User: The target is a methylated-DNA-[protein]-cysteine S-methyltransferase DNA binding domain-containing protein from Planctomycetota.

Target sequence: MASTRAAEVAEVLWELKRAGKVATYTAIARRAGFSAGANGRAMKACLKTIRRDWPHLQWWRAISDDKTVKAGGEQEGHLKEIGIEPSGDPQDGRASLIVEDEAVMNWEAAEETEAAELG

Starting nanobody, numbered sequentially: QVQLVESGGGSVQAGGSLRLSCAASGSVPHIKVMGWFRQAPGKEREGVAALITSSGTTYYANSVKGRFTVSLDNAKNTVYLQMNSLKPEDTALYYCAARFLNIPGYLNPDRYMYWGQGTQVTVSA

Predicted starting complex, target first:
């Protein structure tokens, strides 16, 4: 059970939900203090735990680094609802996503402001 | 999932002291930062104090430094806010909050995922 990592990823997903943004596995893992692992293995394990233990968080805001999803799957449906569309035909059952820069979470601007306020 | 329950609020005259308690239950081992916040009527919620659970490092708003002390009792999963030399401007609803990430923003309420319902502190002149 990826208990400590999953709790940290859950809070990152909470941040994404509040901002209305998505982020890649690598970006989320870096925020939570770990490596997503080969092919995102560590992140996939965290997301499985989160779907079970934090069902109100939006696990689908975590997208693979290659920006693909299972074609016709649950995550694709959720992303379409917030305006992130697949492009082109699926390849081997996976659809490529059109992810605009504005849809991607940017923690750096908020942290610069907060760091300046710490005394 | 974390539940936070505050207690210890009440009325006190200026110059007095109160100690607030916040009991945590649920996913307590995952909590990395505990914070105290307050909100006076018509004002925005503001950070008061925070504590990093692993190191015991503390942070305080300038308005309470030297008067308030945050501490943690790991055996009881309870964080305390000792409030001394209370002033009427300390009157507010006081909230306990928790987060799983140890990242700057310790006094920023927007950084906290879990919240208690609050306990009222009233300081009369």
């Amino acid at each position: 059970m990826a208990s400590t990592r999953a709790a940290e990823v859950a809070e990152v997903l909470w941040e994404l939900k509040r901002a209305g943004k998505v982020a890649t596995y690598t970006a989320i893992a870096r925020r939570a203090g770990f490596s997503a692992g080969a092919n995102g293995r560590a992140m996939k394990a965290c997301l499985k735990t989160i779907r079970r233990d934090w069902p109100h968080l939006q696990w689908w805001r975590a997208i693979s680094d290659d920006k693909t999803v299972k074609a016709g799957g649950e995550q694709e449906g959720h992303l379409k609802e917030i305006g992130i569309e697949p492009s082109g035909d699926p390849q081997d059952g996976r659809a490529s996503l059109i992810v605009e820069d504005e849809a991607v979470m940017n923690w750096e601007a908020a942290e610069e402001t907060e760091a300046a306020e710490l005394g | 999932q974390v539940q936070l329950v505050e207690s210890g609020g009440g009325s006190v005259q200026a110059g007095g002291s109160l100690r607030l308690s916040c009991a945590a239950s649920g996913s307590v081992p995952h909590i990395k930062v505990m914070g105290w916040f307050r909100q006076a009527p018509g004002k925005e919620r503001e950070g008061v104090a925070a504590l990093i659970t692993s190191s015991g490092t503390t942070y305080y708003a300038n308005s309470v430094k030297g008067r308030f002390t945050v501490s943690l009792d790991n055996a009881k999963n309870t964080v305390y806010l000792q409030m001394n030399s209370l002033k009427p401007e300390d009157t507010a609803l006081y909230y306990c909050a928790a987060r799983f990430l140890n990242i700057p923003g310790y006094l920023n309420p927007d950084r906290y995922m879990y919240w208690g319902q609050g306990t009222q502190v009233t300081v009369s002149a």

Model: All structures here are computed, and every statement about binding comes from a prediction, not a measurement.

User: What does S27→H do in the binder's CDR1, where the serine has no steady contact with the target?

Model: Predicted binding is about the same, so the starting design remains the running best. The histidine finds no steady partner either. Elsewhere, binder D110 gains a backbone hydrogen bond to target R18, while binder Q1 loses its bond to the backbone of target D53.

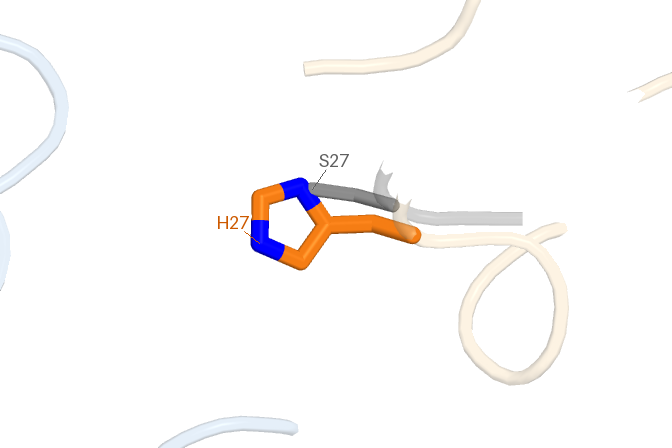
S27→H, with no target residue near enough to draw; close-ups show the old side chain in gray, the new one in orange and target residues in blue. Throughout, dashed lines are the polar contacts of just the one model drawn; a bond that most other predictions lack is treated as absent in the text.

User: In CDR3, D110 forms a salt bridge with target R18. How does D110→E fare?

Model: There is no clear predicted change, and aspartate stays. The longer glutamate makes a backbone hydrogen bond to target R18 in place of the salt bridge, and binder Q1 and Y114 lose hydrogen bonds to target D53 and W54, respectively. That salt bridge appears dispensable.

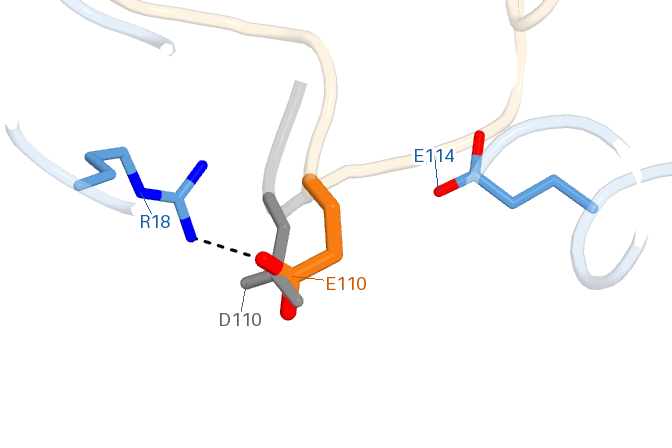
D110→E beside target R18 and E114.

User: CDR3's R99 has a salt bridge with target E11. What about R99→K?

Model: The variant is expected to bind about as well, and is not kept. Lysine preserves the positive charge but only grazes target E11, so this pairing may not need arginine's exact geometry.

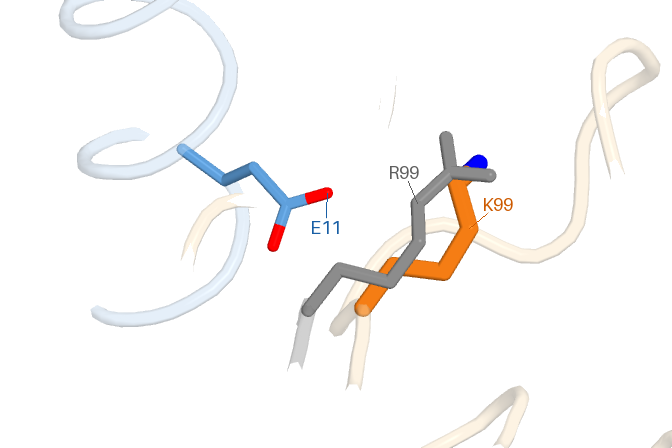
R99→K next to target E11.

User: What happens with M113→E, at a CDR3 methionine that packs against target E11 and W14?

Model: It brings a large predicted loss and is dropped. The model cannot place the variant confidently, so there are no new contacts to read. Probably a carboxylate is a poor substitute for a nonpolar chain lying against a tryptophan, especially with the negative charge of target E11 alongside.

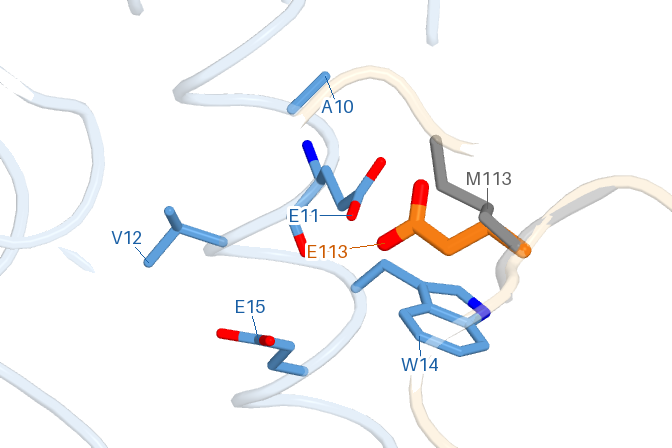
M113→E, overlaid on the earlier design's pose, with target A10, E11, V12, W14 and E15.

User: Back in CDR1, H30 rests against target T4 and A7. What does H30→A give?

Model: This variant is predicted to bind better and becomes the running best. Alanine keeps only the packing against target T4. A smaller side chain may let the loop settle more comfortably beside this helix, though the contacts alone don't explain the gain.

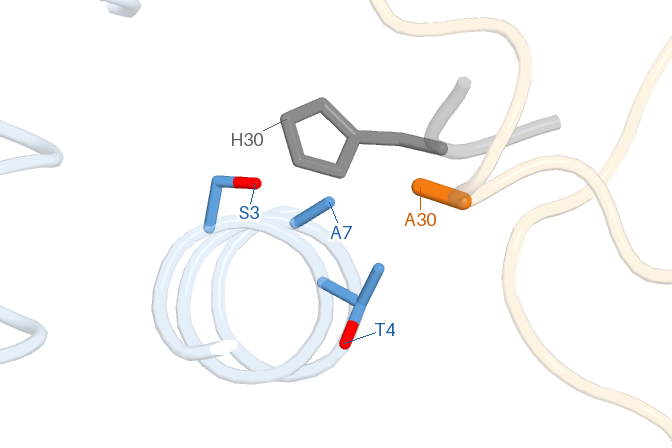
H30→A near target S3, T4 and A7.

User: Consider K32→V/R99→Y/P104→L/G105→N. Binder K32 and R99 form salt bridges with target E8 and E11, respectively, P104 has no steady contact, and G105 brushes target E114.

Model: The combination is expected to be a much weaker binder, and the running best stands. No reliable pose emerges. Removing positive charges that face an acidic helix is a plausible cause, but replacing proline and glycine could also reshape CDR3, and the effects can't be separated.

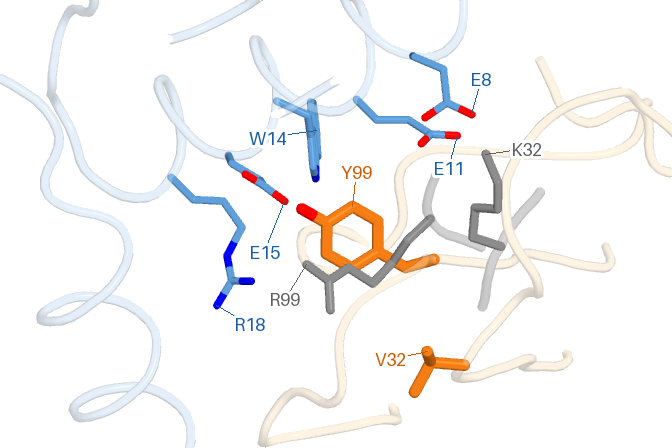
R99→Y and K32→V with target E8, E11, W14, E15 and R18.

User: And N108→D, where the CDR3 asparagine now only just reaches target E114?

Model: Predicted binding hardly moves, so asparagine is retained. Aspartate puts a negative charge near target E114, which would ordinarily be unfavorable. Perhaps the position is exposed enough for water to screen the repulsion.

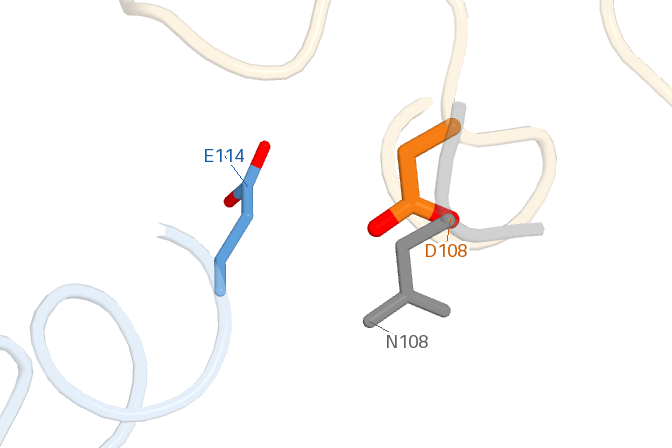
N108→D beside target E114.

User: CDR3's I103 packs against target R31. What comes of I103→R?

Model: The mutation is predicted to boost binding, and it joins H30→A in the running best. Arginine still packs against target R31 and adds hydrogen bonds to the backbone of target R30 and R31. Its long chain seems to preserve the packing while its tip reaches backbone carbonyls, apparently outweighing the nearby positive charge.

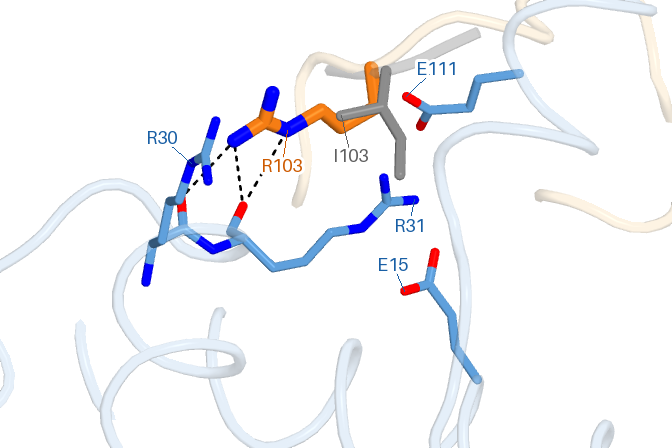
I103→R among target E15, R30, R31 and E111.

User: Binder D110 now has both a salt bridge and a backbone hydrogen bond with target R18. How does D110→R compare?

Model: It comes out roughly level in the predictions and is not carried forward. Arginine keeps the backbone bond and, although it sits near the like charge of target R18, forms a salt bridge with target E117. Elsewhere, binder N108 gains packing on target L118 and binder R111 a salt bridge with target E15, while binder P104 loses packing on target E111. With partners of both signs within reach, this position seems to accept either charge.

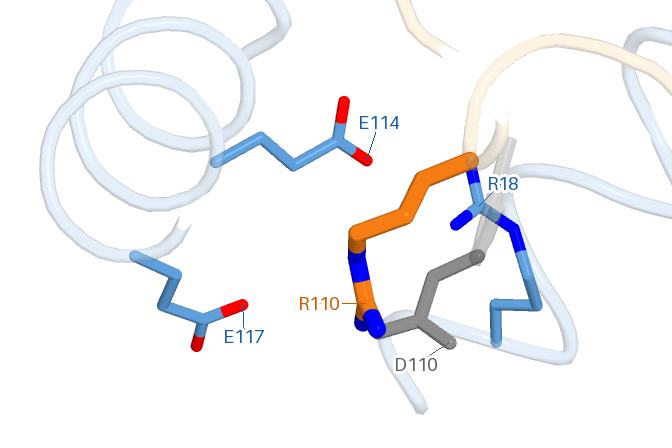
D110→R with target R18, E114 and E117.

User: What about S27→H/M34→V/Y59→V/F100→H? Binder S27 and M34 in CDR1 and Y59 in CDR2 lack steady contacts, while F100 in CDR3 packs against target A7 and E11 and makes a backbone hydrogen bond to that glutamate.

Model: Together they give a predicted gain, and all four enter the running best. Binder H100 keeps the phenylalanine's contacts and also packs against target E8. Binder H27 lightly touches target W54, V59 skims target E117 and L118, and V34 makes no steady contact. Binder Y114 loses its hydrogen bond to target W54. A polar ring may suit the acidic surface around position 100, but no single mutation can take the credit, and S27→H alone was neutral earlier.

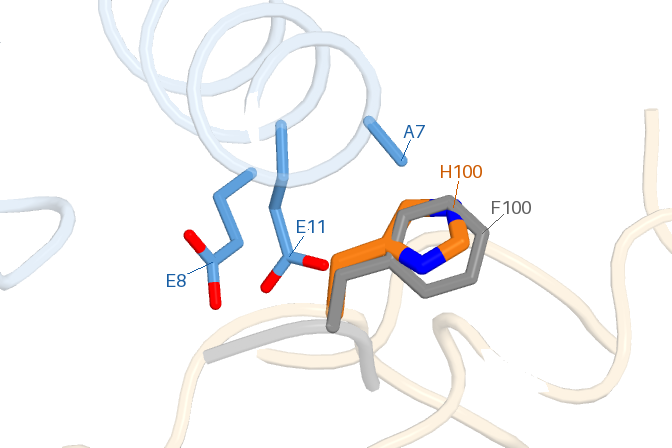
F100→H against target A7, E8 and E11.

User: How does H27→S/H100→F/P104→K/M113→K do? At this point binder H27 grazes target W54, H100 sits on target A7, E8 and E11, P104 packs against target E111, E114 and A115, and M113 against target E11 and W14.

Model: This variant is predicted to bind far worse and is set aside. Its placement on the target is uncertain. Binder S27 and F100 were both present in earlier designs with defined poses, so the lysines are the likelier culprits. Either could disrupt close packing, even with glutamates nearby.

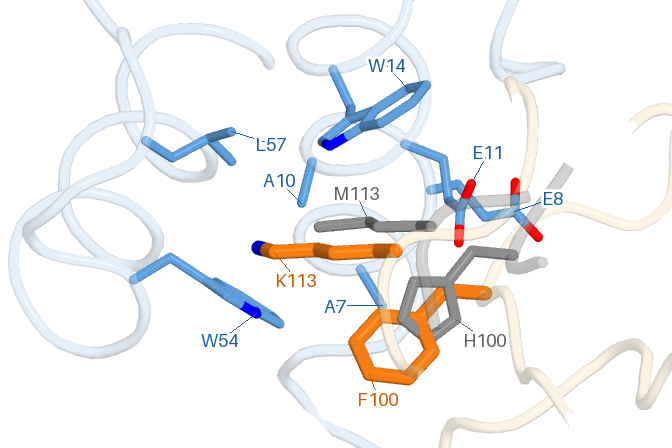
M113→K and H100→F with target A7, E8, A10, E11, W14, W54 and L57.

User: CDR3's Y112 makes only slight contact with target W14. What is the effect of Y112→E?

Model: It is predicted to diminish binding sharply, so tyrosine stays. No dependable pose is found, and losing so light a contact hardly explains that. The ring may support the shape of CDR3, or another negative charge may be unwelcome near this acidic target surface.

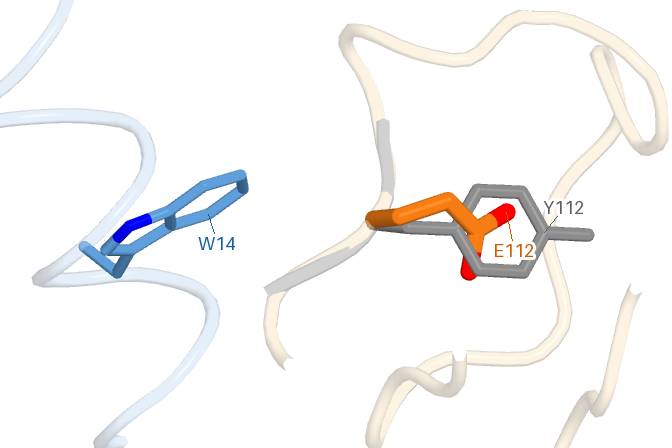
Y112→E, overlaid on the earlier design's pose, near target W14.

User: Take H27→S/A30→H/L101→R/R103→I. Binder H27 brushes target W54, and A30 brushes target T4 and A7. CDR3's L101 packs against target E8, E11, V12 and A32, while R103 lies against target R31 and now has a salt bridge with target E111.

Model: The result is a large predicted loss, leaving the running best unchanged. Binder R101 forms salt bridges with target E11 and E15, but loses the packing on target A32 and comes near the positive charge of target R31. Binder R99 loses its own bridge to target E11, I103 barely reaches target E15 and R31, and S27 has no steady contact. Binder H30 adds hydrogen bonds to target T4 and the backbone of target A2.

New polar contacts evidently don't guarantee a better prediction. Arginine may fit the leucine's site poorly, but the variant also undoes two individually favorable mutations, so the blame can't be assigned.

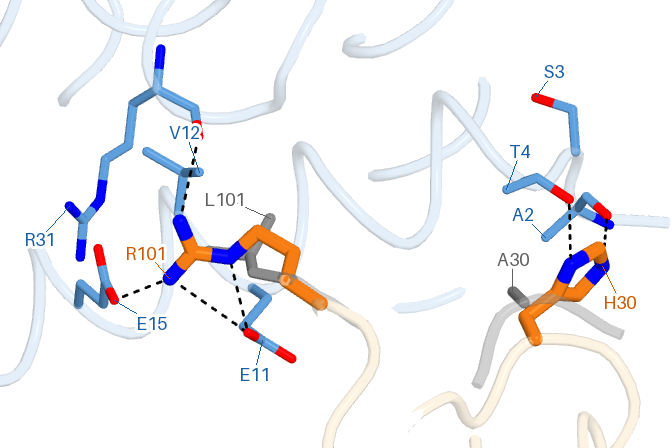
L101→R and A30→H with target A2, S3, T4, E11, V12, E15 and R31.

User: What about R99→K/L101→V/D110→L/M113→V? Binder R99 and D110 form salt bridges with target E11 and R18, respectively. L101 sits against target E8, E11, V12 and A32, and M113 against target E11 and W14.

Model: A much weaker binder is expected, and none of these mutations is kept. The model gives no trustworthy arrangement for the complex. R99→K alone was tolerated, as were other charged residues at position 110, so suspicion falls on the short, branched valines, which may not reach their packing partners. Leucine at 110 is untested alone and could also contribute.

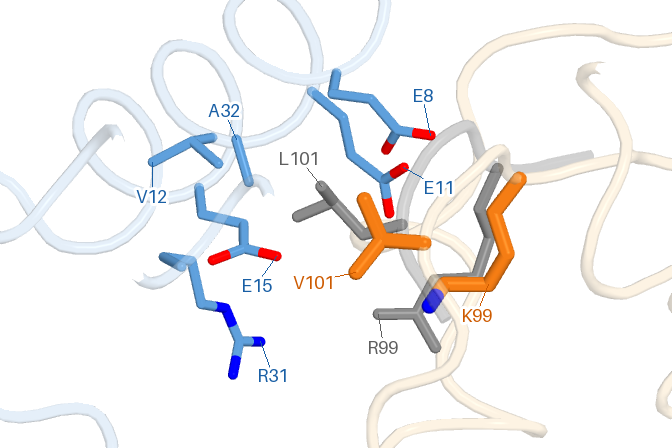
L101→V and R99→K with target E8, E11, V12, E15, R31 and A32.

User: CDR3's R111 forms a salt bridge with target E114 and lies near the like charge of target R31. How does R111→K turn out?

Model: Binding is predicted to be essentially unchanged, and arginine remains. Lysine only skims target E11, W14, A110 and E114, while binder A30 gains packing on target T4. Losing the salt bridge may be offset by relief from the repulsion of target R31.

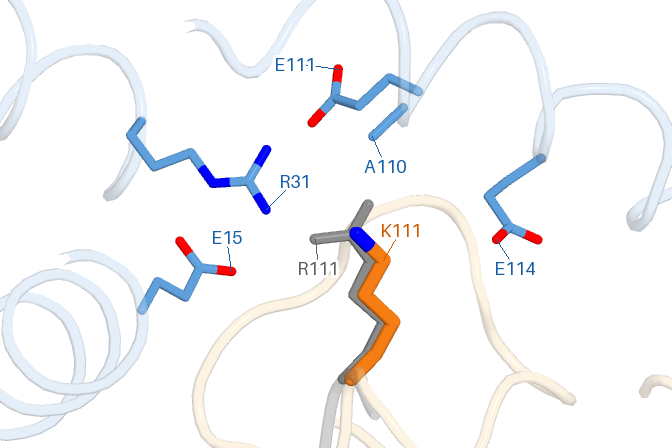
R111→K among target E15, R31, A110, E111 and E114.

User: What does L101→F do, given the leucine's packing against target E8, E11, V12 and A32?

Model: The variant is predicted to bind much worse and is discarded. It has no well-defined pose. Phenylalanine is also hydrophobic, so the likely problem is shape: a broad, rigid ring may not fit between the target's helices. The variants containing valine or arginine here are consistent with a preference for leucine, though only this one isolates the position.

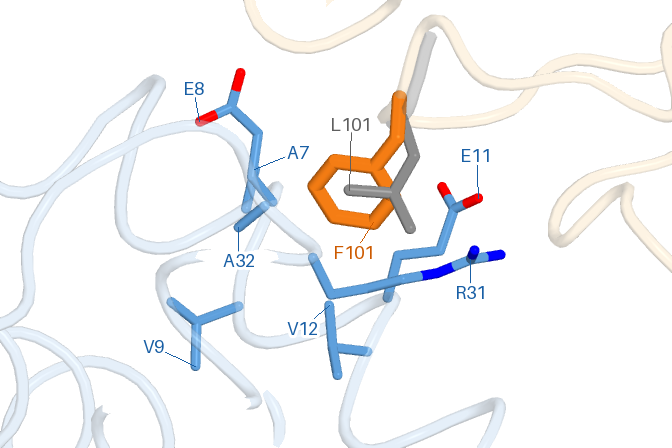
L101→F, overlaid on the earlier design's pose, with target A7, E8, V9, E11, V12, R31 and A32.

User: CDR3's Y106 packs against target E117 and L118, with a backbone hydrogen bond to that glutamate. What about Y106→F?

Model: Neither a gain nor a loss is predicted, so the running best keeps tyrosine. Phenylalanine still packs against target L118 but gives up the contacts with target E117, suggesting that the hydroxyl matters little.

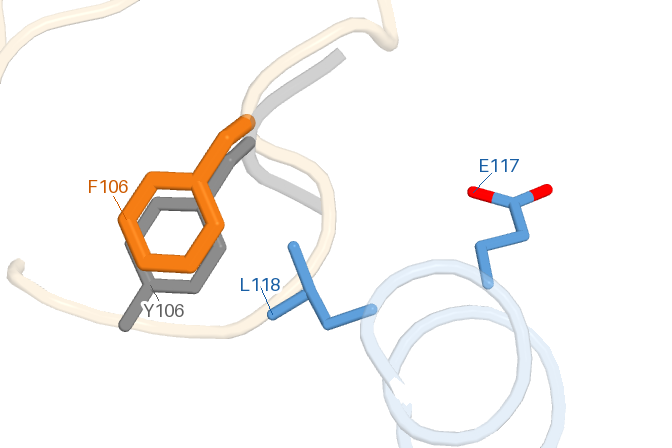
Y106→F beside target E117 and L118.

User: Which design is best overall?

Model: It is the one carrying S27→H/H30→A/M34→V/Y59→V/F100→H/I103→R. It is predicted to bind far better than the starting nanobody, with moderate confidence in the modelled interface.

Final sequence: QVQLVESGGGSVQAGGSLRLSCAASGHVPAIKVVGWFRQAPGKEREGVAALITSSGTTVYANSVKGRFTVSLDNAKNTVYLQMNSLKPEDTALYYCAARHLNRPGYLNPDRYMYWGQGTQVTVSA

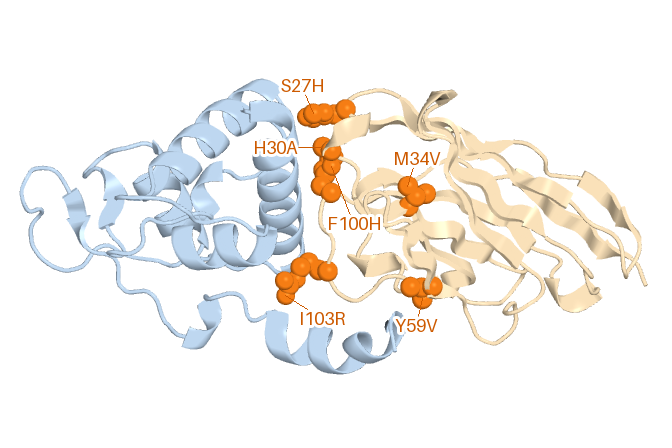
The whole final complex, with the target in pale blue, the binder in pale orange and side chains that differ from the start as orange spheres.

User: What does this target want from a binder?

Model: The predictions favor a CDR3 that packs closely against the target's N-terminal helix. Binder position 101 prefers leucine, against target E8, E11, V12 and A32, and 113 is best left as methionine, against target E11 and W14. Tyrosine at 112 also appears important despite its slight contact.

Around that core, the favored design sets positive binder residues K32 and R99 against target E8 and E11, with H100 alongside, although those charges are never removed individually. A small alanine at binder position 30 is preferred to histidine. At 103, arginine is preferred to isoleucine, packing on target R31 and reaching target E111. Binder residues 104 to 108 lie along the target's C-terminal helix, partly through backbone hydrogen bonds to target E114 and E117.

There is predicted latitude for lysine at binder position 99 or 111, phenylalanine at 106, aspartate at 108 and either charge at 110. The predictions argue against glutamate at 112 or 113 and a bulky ring at 101, and, less directly, against shortening or charging the packing side chains at 101 and 113 or replacing the proline at 104.